# An antibody interface with a KTSC domain

A lysine projecting from a strand is a landmark of this site on the KTSC domain-containing protein from Caballeronia. In the starting antibody Fv, aspartates of CDR-H2 gathered around its positive charge, while CDR-H3 lay among a neighboring strand, helix and loop.

Target sequence: MQTYRNVAGNSGVSAFEILRDGIRVRFADGRTYLYNYRQSGRAHVEQIKQRARAGRGLSSYISQTRVPYADKQDPRDD

Starting Fv: VH: EVQLVESGGGLVQPGGSLRLSCAASGFTFDNYFMHWVRQSPGKGLEWVARIDTYDGDTRYADSVKGRFTISADTSKNTAYLQMNSLRAEDTAIYYCSRKEPLGLIDLDYWGQGTLVTVSS VL: DIQMTQSPILLSASVGDRVTITCRASQDVGDMVAWYQQRTNGSPRLLIYSYKNLLSGVPSRFSGSRSGTDFTLTISSLQPEDIADYYCQQSYGSRLTFGAGTKVEIK

Predicted complex (target, then binder):
Amino acid sequence: MQTYRNVAGNSGVSAFEILRDGIRVRFADGRTYLYNYRQSGRAHVEQIKQRARAGRGLSSYISQTRVPYADKQDPRDD
Amino acid sequence: EVQLVESGGGLVQPGGSLRLSCAASGFTFDNYFMHWVRQSPGKGLEWVARIDTYDGDTRYADSVKGRFTISADTSKNTAYLQMNSLRAEDTAIYYCSRKEPLGLIDLDYWGQGTLVTVSS
Amino acid sequence: DIQMTQSPILLSASVGDRVTITCRASQDVGDMVAWYQQRTNGSPRLLIYSYKNLLSGVPSRFSGSRSGTDFTLTISSLQPEDIADYYCQQSYGSRLTFGAGTKVEIK
């Protein structure tokens, strides 16, 4: 995964991985979310990718637009 | 203003059941994880359960798994804790609290708590 | 589960003293440790999140630090209103765990 710059310093996002039809986002508490075209919509996925590359606005975009995710995992998922 | 108000506590015999409620206001309820945390006499704080109000996903402490069920009704901005097969060690003050899941801030608002007493 | 070993259990100090409470995580939790204050008959109050960040409205005499899996809450000059129980908490992953707590009193 690539490190999220978090230029504002207040986001819980720590890293991301850009995929052909999605993006995987990791949070500082170890949770990982997958956003893809099928479940999240292409427009949302591309907006998330743009903010991930910019290092700002990613978590606020997701929360304000209520982007559905395709999958989520905890670091201690049983 | 953010408010969390727990209710439904009381006295119950071992093996009994109770349902706790946490009424929330002053924030967008389905943007938050809702947590139950309990505090027993002579013990400290113990996390009990969490629900992701967005998709209903739940997590439980091992001590309550299989006996307690956390749920939420987003139309009422209310989280619930159904407690079955209660034991003396479940006696505690039960707090609800919230967590913004995409930020760094932890449990920033807590209710006043509701007392559950399990005694024969 | 991740254990948070908190010490001391009881801390007696004078007004104006620098006091330190320590929590050790049983495994790496990154920066994801919070500190709570609980006064008698009160609910827990978040003081510090992500080991070092003061929540708005928390007095600047409170601070947090980290060395590996050791986390520290410091009160630079203890005040009478700081009489309370203090708890650390890790929030790495889906299961939260708290330290056993530290009772702080004025002697």
């Amino acid at each position: 995964m690539q490190t999220y710059r978090n230029v504002a310093g207040n986001s819980g996002v720590s890293a991301f991985e850009i995929l052909r039809d999605g993006i995987r986002v990791r949070f500082a508490d170890g949770r990982t979310y997958l956003y893809n075209y099928r479940q999240s919509g292409r427009a949302h996925v591309e907006q998330i990718k743009q903010r991930a590359r910019a290092g700002r606005g990613l978590s606020s975009y997701i929360s304000q637009t209520r982007v559905p995710y395709a999958d989520k995992q905890d670091p201690r998922d049983d | 203003e953010v408010q969390l108000v727990e209710s439904g506590g009381g006295l119950v015999q071992p093996g009994g059941s109770l349902r706790l409620s946490c009424a929330a206001s002053g924030f967008t309820f389905d943007n938050y994880f809702m947590h139950w945390v309990r505090q027993s006499p002579g013990k400290g704080l113990e996390w009990v359960a969490r629900i992701d109000t967005y998709d209903g996903d739940t997590r439980y402490a091992d001590s309550v798994k299989g006996r307690f069920t956390i749920s939420a009704d987003t139309s009422k901005n209310t989280a619930y804790l159904q407690m079955n097969s209660l034991r003396a060690e479940d006696t505690a003050i039960y707090y609800c609290s919230r967590k913004e899941p995409l930020g760094l801030i932890d449990l920033d608002y807590w209710g006043q708590g509701t007392l559950v007493t399990v005694s024969s | 589960d991740i254990q948070m070993t908190q010490s001391p259990i009881l801390l007696s100090a004078s007004v104006g003293d620098r006091v330190t409470i320590t929590c050790r995580a049983s495994q790496d939790v990154g920066d994801m440790v919070a500190w709570y204050q609980q006064r008698t008959n009160g609910s827990p109050r978040l003081l510090i999140y992500s080991y070092k960040n003061l929540l708005s409205g928390v007095p600047s005499r409170f601070s947090g630090s980290r060395s590996g899996t050791d986390f520290t809450l410091t009160i630079s000059s203890l005040q009478p209103e700081d009489i309370a129980d203090y708890y650390c908490q890790q929030s790495y992953g889906s299961r939260l765990t708290f330290g056993a707590g530290t009772k702080v009193e004025i002697k």

All structures and outcomes described here were computed predictions, and none was measured in a laboratory. Residues are numbered sequentially along each chain, without an antibody numbering scheme. Each round was compared with the parent sequence, meaning the best design up to that point.

## The rim and the CDR-H3 pocket

Round 1 combined heavy-chain Asp30Ala with light-chain Tyr92Asn, and predicted binding was weaker. Alanine gave up the salt bridge from CDR-H1 to target Arg66. In CDR-L3, the tyrosine had rested on target Asp29, Gly30 and Pro75, whereas the smaller asparagine only grazed target Ala28 and Asp29. Either loss could have been responsible.

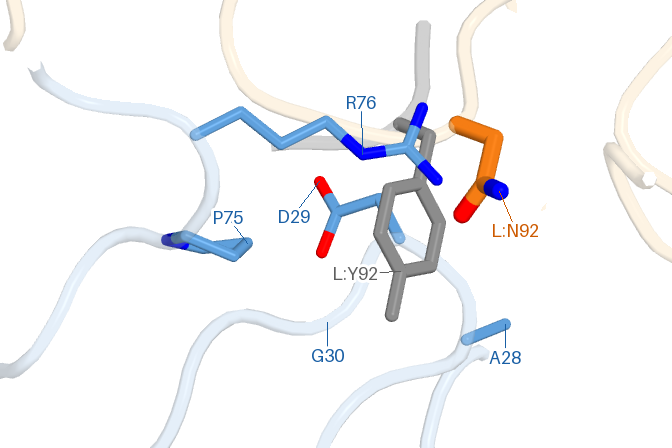
Light-chain Tyr92Asn is shown near target Asp29, Gly30 and Pro75, with the old side chain gray, the new one orange and the target's residues blue. Here and below, any dashes link polar atoms that lie close in one sampled model; the discussion ignores those that don't recur across predictions.

In round 2, heavy-chain Leu102Phe with light-chain Tyr92Phe was computed to be favorable. The CDR-H3 leucine had occupied a pocket between target Phe27 and the helical residues Ser59, Ile62 and Ser63. Phenylalanine also reached target Tyr33, and its backbone hydrogen bond went to target Ser59 instead of Gly12. The light-chain ring kept its packing without the hydroxyl. Added aromatic contact was a plausible cause, although neither mutation was tested alone. Both entered the parent sequence.

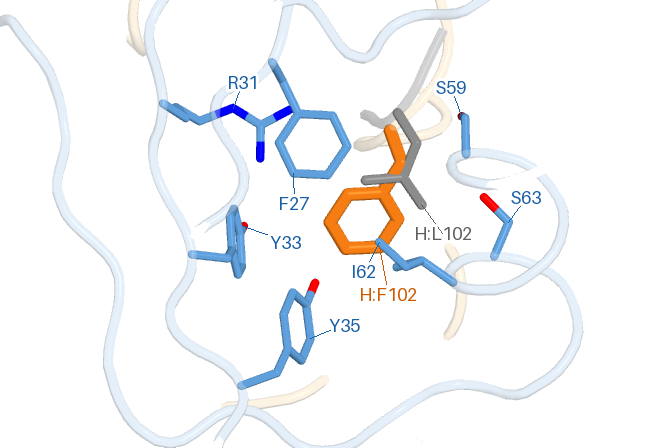
Heavy-chain Leu102Phe is shown among target Phe27, Tyr33, Ser59, Ile62 and Ser63.

Heavy-chain Phe102Asn, in round 3, was predicted to destabilize the complex. Asparagine still touched target Phe27 and hydrogen-bonded to target Ser63, but it lost the packing against target Tyr33 and Ile62. Polar bonding apparently did not repay the lost nonpolar contact.

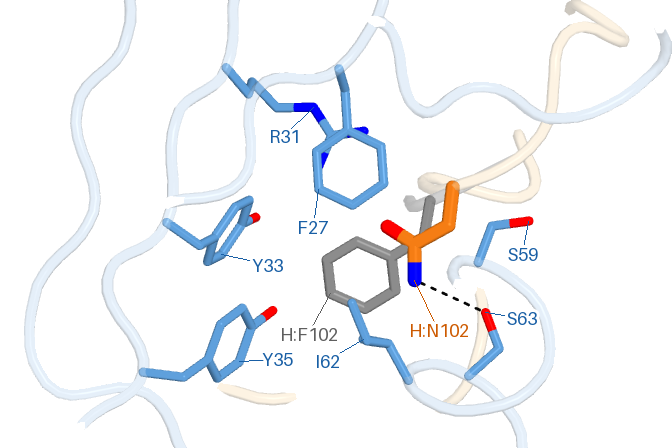
Heavy-chain Phe102Asn is shown with target Phe27, Tyr33, Ile62 and Ser63.

Round 4 paired heavy-chain Phe102Lys with light-chain Gly93Leu, and the modelled interaction got weaker. Lysine lay along target Phe27, Tyr33 and Ile62 but formed no salt bridge, so its charge may have been costly to bury. The light-chain leucine met target Arg76, while the glycine's backbone hydrogen bond to target Asp29 disappeared.

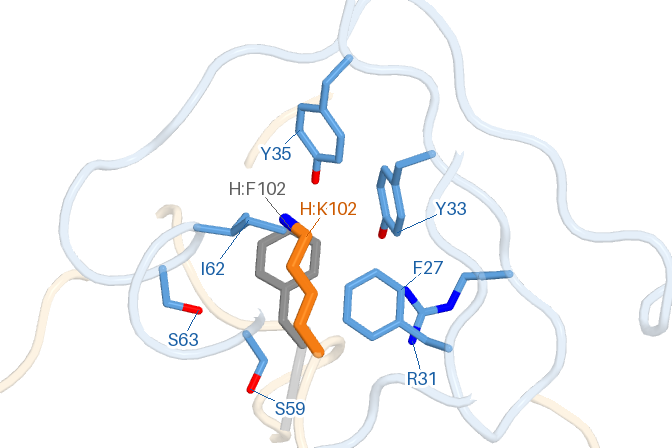
Heavy-chain Phe102Lys is shown beside target Phe27, Tyr33 and Ile62.

With heavy-chain Phe102Ile/Leu104Ser, the design of round 5 was expected to be a much weaker binder. The mutations removed both the ring in the pocket and the leucine that had covered target Asn10, Ser11 and Gly12. The complex could not be modelled reliably, so no new contacts could be assigned.

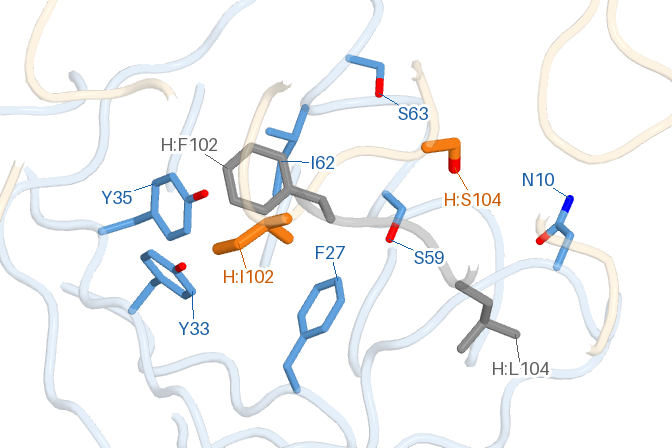
Heavy-chain Phe102Ile/Leu104Ser is shown with target Asn10, Phe27, Tyr33 and Ile62.

## The acidic cluster and the adjoining pocket

Round 6 introduced heavy-chain Asp52Leu, which was computed to be unfavorable. This CDR-H2 aspartate had formed a salt bridge with target Lys72, and leucine made only glancing contact with that lysine and target Tyr33. The two side chains branch alike, which suggested that the missing charge mattered.

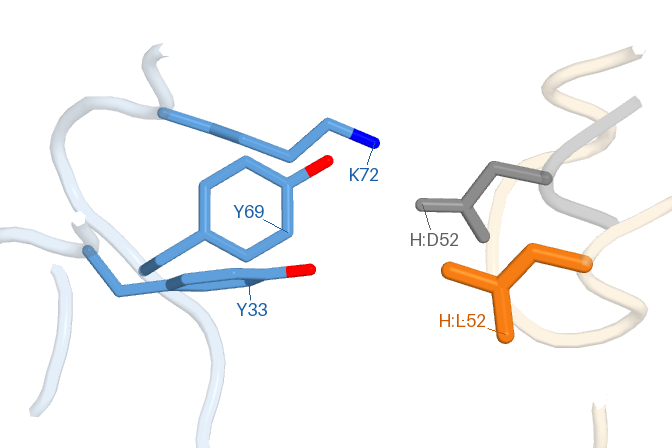
Heavy-chain Asp52Leu is shown near target Tyr33, Tyr69 and Lys72.

After heavy-chain Phe102His in round 7, predicted binding was much weaker. Histidine sat against target Phe27, Ser59 and Ile62 and hydrogen-bonded to target Ser63, but no longer packed against target Tyr33. A smaller, polar ring seemed a poor substitute for phenylalanine, though the contacts did not explain why the penalty exceeded that of asparagine.

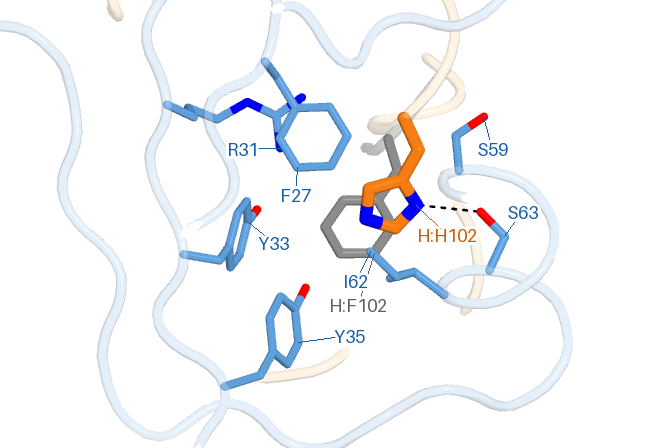
Heavy-chain Phe102His is shown among target Phe27, Tyr33, Ser59, Ile62 and Ser63.

## CDR-L3 and the target's C-terminal segment

Light-chain Gly93Leu/Ser94Thr, in round 8, was predicted to destabilize the complex. As in round 4, leucine exchanged the backbone hydrogen bond to target Asp29 for contact with target Arg76. Threonine, despite its hydroxyl, lost the serine's hydrogen bonds to target Asp74. Bulkier side chains may have kept this loop from presenting its polar groups as before.

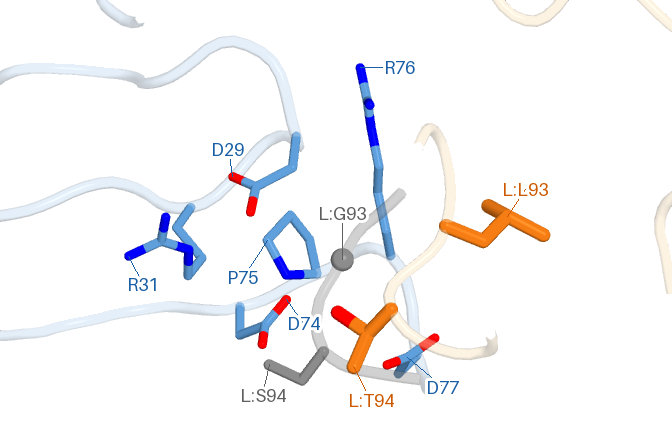
Light-chain Gly93Leu/Ser94Thr is shown with target Asp29, Asp74, Arg76 and Asp77.

## The heavy-chain loops across the strands and helix

The mutations of round 9 were heavy-chain Phe33Tyr/Asp57Glu, and the modelled interaction got weaker. In CDR-H1, packing against target Arg31 gave way to a hydrogen bond with it. Glutamate preserved the aspartate's packing and salt bridge with target Lys72, while light-chain Ser94 lost its hydrogen bonds to target Asp74. Even conservative replacements could evidently disturb contacts elsewhere.

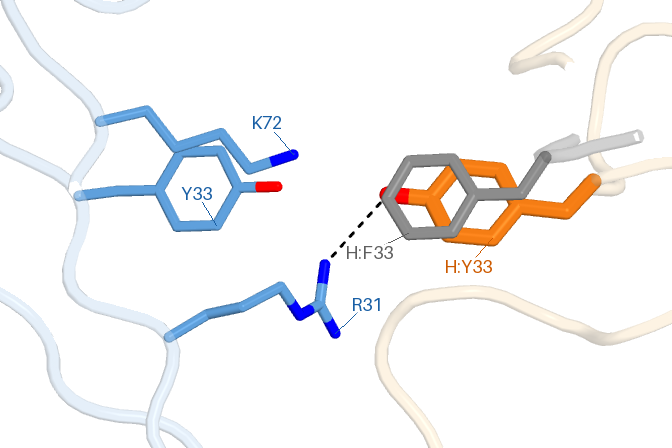
Heavy-chain Phe33Tyr is shown beside target Arg31, Tyr33 and Lys72.

Round 10 tested heavy-chain Tyr54Met/Asp57Gln and left predicted binding essentially unchanged. The tyrosine had only skimmed target Arg66, Val67 and Pro68, whereas methionine settled on target Tyr69. Glutamine replaced a salt bridge to target Lys72 with a hydrogen bond. Gains and losses may have cancelled, and the parent sequence was retained.

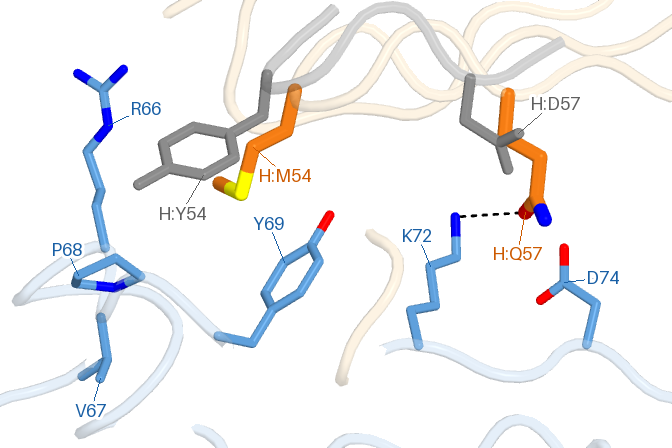
Heavy-chain Tyr54Met/Asp57Gln is shown with target Arg66, Tyr69 and Lys72.

In round 11, heavy-chain Tyr54Arg/Phe102Ile was computed to be highly unfavorable. No dependable binding geometry emerged from which to read contacts. The result echoed round 5, suggesting that β-branched isoleucine fitted poorly against target Phe27 and Tyr33, although it was accompanied by another mutation both times.

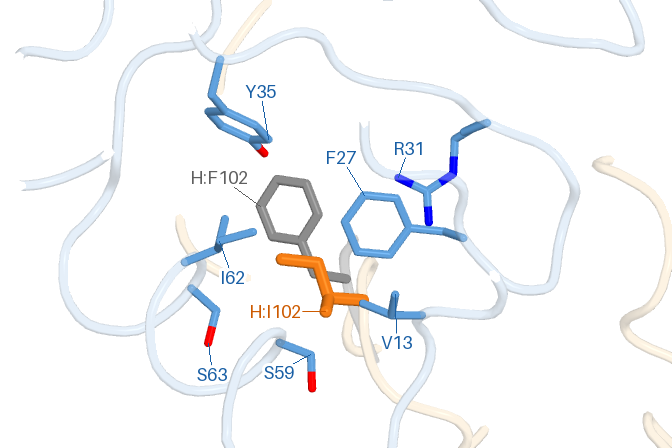
Heavy-chain Phe102Ile is shown with target Val13, Phe27, Ser59 and Ile62.

Round 12 tested heavy-chain Asn31Tyr/Tyr54Arg, and predicted binding was stronger. Both original side chains had been only marginally engaged. The new tyrosine leaned on target Gln64, while arginine lay against target Ser63 and Arg66 and hydrogen-bonded to the backbone of that serine. These contacts apparently outweighed any repulsion between the arginines. Both mutations joined the parent sequence, and their success cast further suspicion on the isoleucine of round 11.

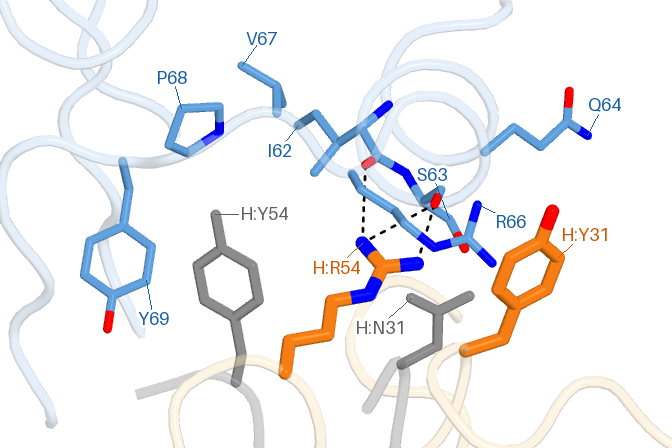
Heavy-chain Asn31Tyr/Tyr54Arg is shown along target Ser63, Gln64 and Arg66.

## The tip of CDR-H3

Heavy-chain Phe102Ala, in round 13, was predicted to destabilize the complex severely. The ring had contacted target Phe27, Tyr33, Ser59, Ile62 and Ser63, a surface that a methyl group cannot span. With alanine, the antibody could no longer be placed with confidence, as might follow from the removal of an anchor.

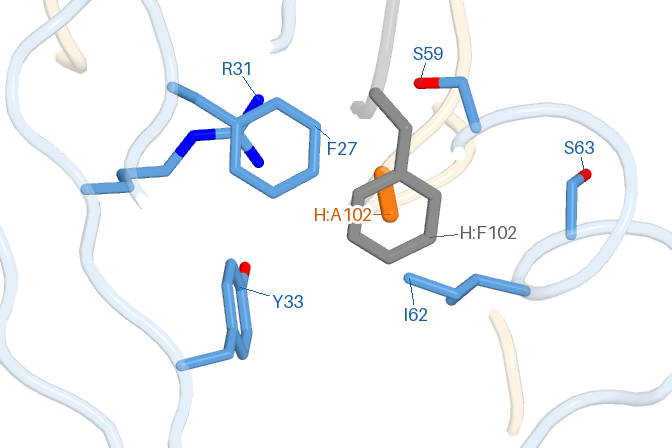
Heavy-chain Phe102Ala is shown with target Phe27, Tyr33, Ser59, Ile62 and Ser63.

Round 14 brought heavy-chain Gly103Thr/Leu104Asn, a design expected to be a weaker binder. Threonine scarcely reached target Ser59 and Ser63. Asparagine replaced much of the leucine's packing on target Asn10, Ser11 and Gly12 with hydrogen bonds to their backbone. The antibody also shifted, and heavy-chain Asp30 lost its salt bridge to target Arg66. Polar groups must shed water to pair, so the new bonds may have offered little compensation.

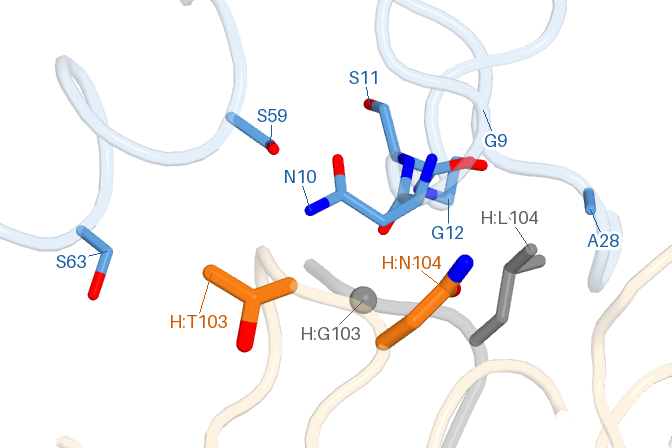
Heavy-chain Gly103Thr/Leu104Asn is shown near target Asn10, Ser11, Gly12, Ser59 and Ser63.

## The charged edge of CDR-H2

With heavy-chain Asp57Tyr/Arg59Lys in round 15, the modelled interaction got weaker. Tyrosine stayed against target Lys72 but could not form a salt bridge. The arginine's broad guanidinium group had paired with target Asp74 and Asp77, whereas lysine engaged only the former. Poorer charge pairing at either position could have accounted for the result.

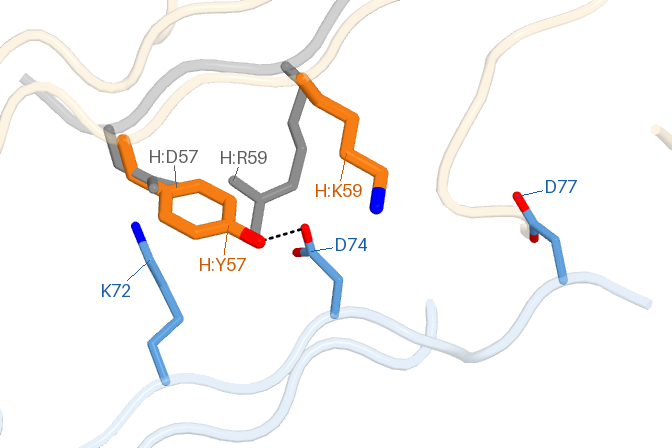
Heavy-chain Asp57Tyr/Arg59Lys is shown with target Lys72, Asp74 and Asp77.

## Between the target's loop and helix

Heavy-chain Gly103Phe, in round 16, was predicted to stabilize the complex. Glycine had merely brushed target Asn10 and Gly12, while the ring extended from target Asn10 in the loop to Ser59 and Ser60 on the helix. Elsewhere, heavy-chain Arg54 moved from target Ser63 to Tyr69, and heavy-chain Tyr31 left target Gln64. This single mutation probably helped by covering unused surface, and it was carried forward.

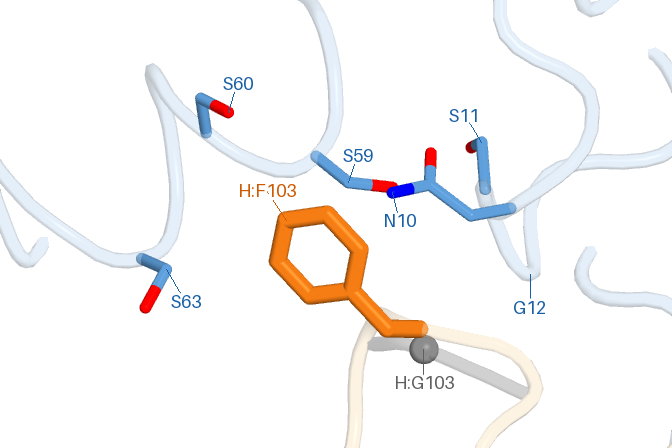
Heavy-chain Gly103Phe is shown beside target Asn10, Ser59 and Ser60.

## The assembled interface

The best design came from round 16 and carried heavy-chain Asn31Tyr/Tyr54Arg/Leu102Phe/Gly103Phe with light-chain Tyr92Phe. Its interface was modelled with confidence, and its predicted binding was much stronger than that of the starting Fv.

Final Fv: VH: EVQLVESGGGLVQPGGSLRLSCAASGFTFDYYFMHWVRQSPGKGLEWVARIDTRDGDTRYADSVKGRFTISADTSKNTAYLQMNSLRAEDTAIYYCSRKEPFFLIDLDYWGQGTLVTVSS VL: DIQMTQSPILLSASVGDRVTITCRASQDVGDMVAWYQQRTNGSPRLLIYSYKNLLSGVPSRFSGSRSGTDFTLTISSLQPEDIADYYCQQSFGSRLTFGAGTKVEIK

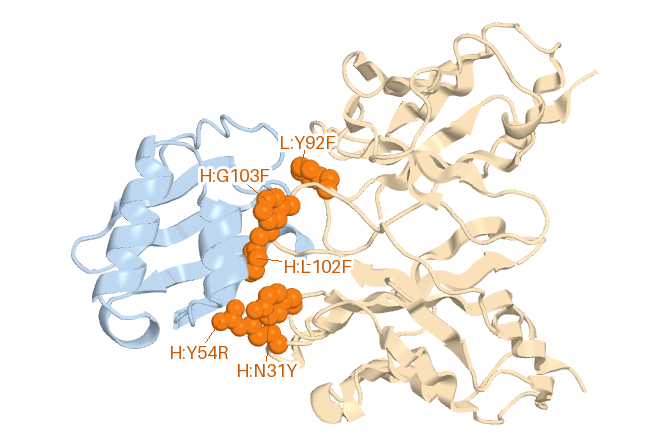
The whole final complex is shown with the target pale blue, the binder pale orange and the side chains that differ from the start as orange spheres.

Above all, the predictions favored a hydrophobic CDR-H3 tip. Heavy-chain position 102 did best with phenylalanine against target Phe27, Tyr33 and Ile62, and designs with tiny, polar, charged or β-branched residues there all fared worse. A second phenylalanine at heavy-chain 103 spanned the target's loop and helix. Leucine remained preferred at heavy-chain 104, although its polar replacements were tested only alongside other mutations.

Around this core, the predictions favored complementary charges: heavy-chain Asp52 and its acidic neighbors facing target Lys72, and heavy-chain Arg59 facing the target's C-terminal aspartates. Glutamine was tolerated at heavy-chain 57 in one pairing. Large side chains, tyrosine at heavy-chain 31 and arginine at 54, were favored together near target Arg66.

On the less direct evidence of paired mutations, the predictions also favored keeping heavy-chain Asp30 and Phe33, an aromatic ring at light-chain 92, and the small light-chain Gly93 and Ser94. The recurring exchange to avoid was giving up nonpolar packing for a new hydrogen bond, especially at the tip of CDR-H3.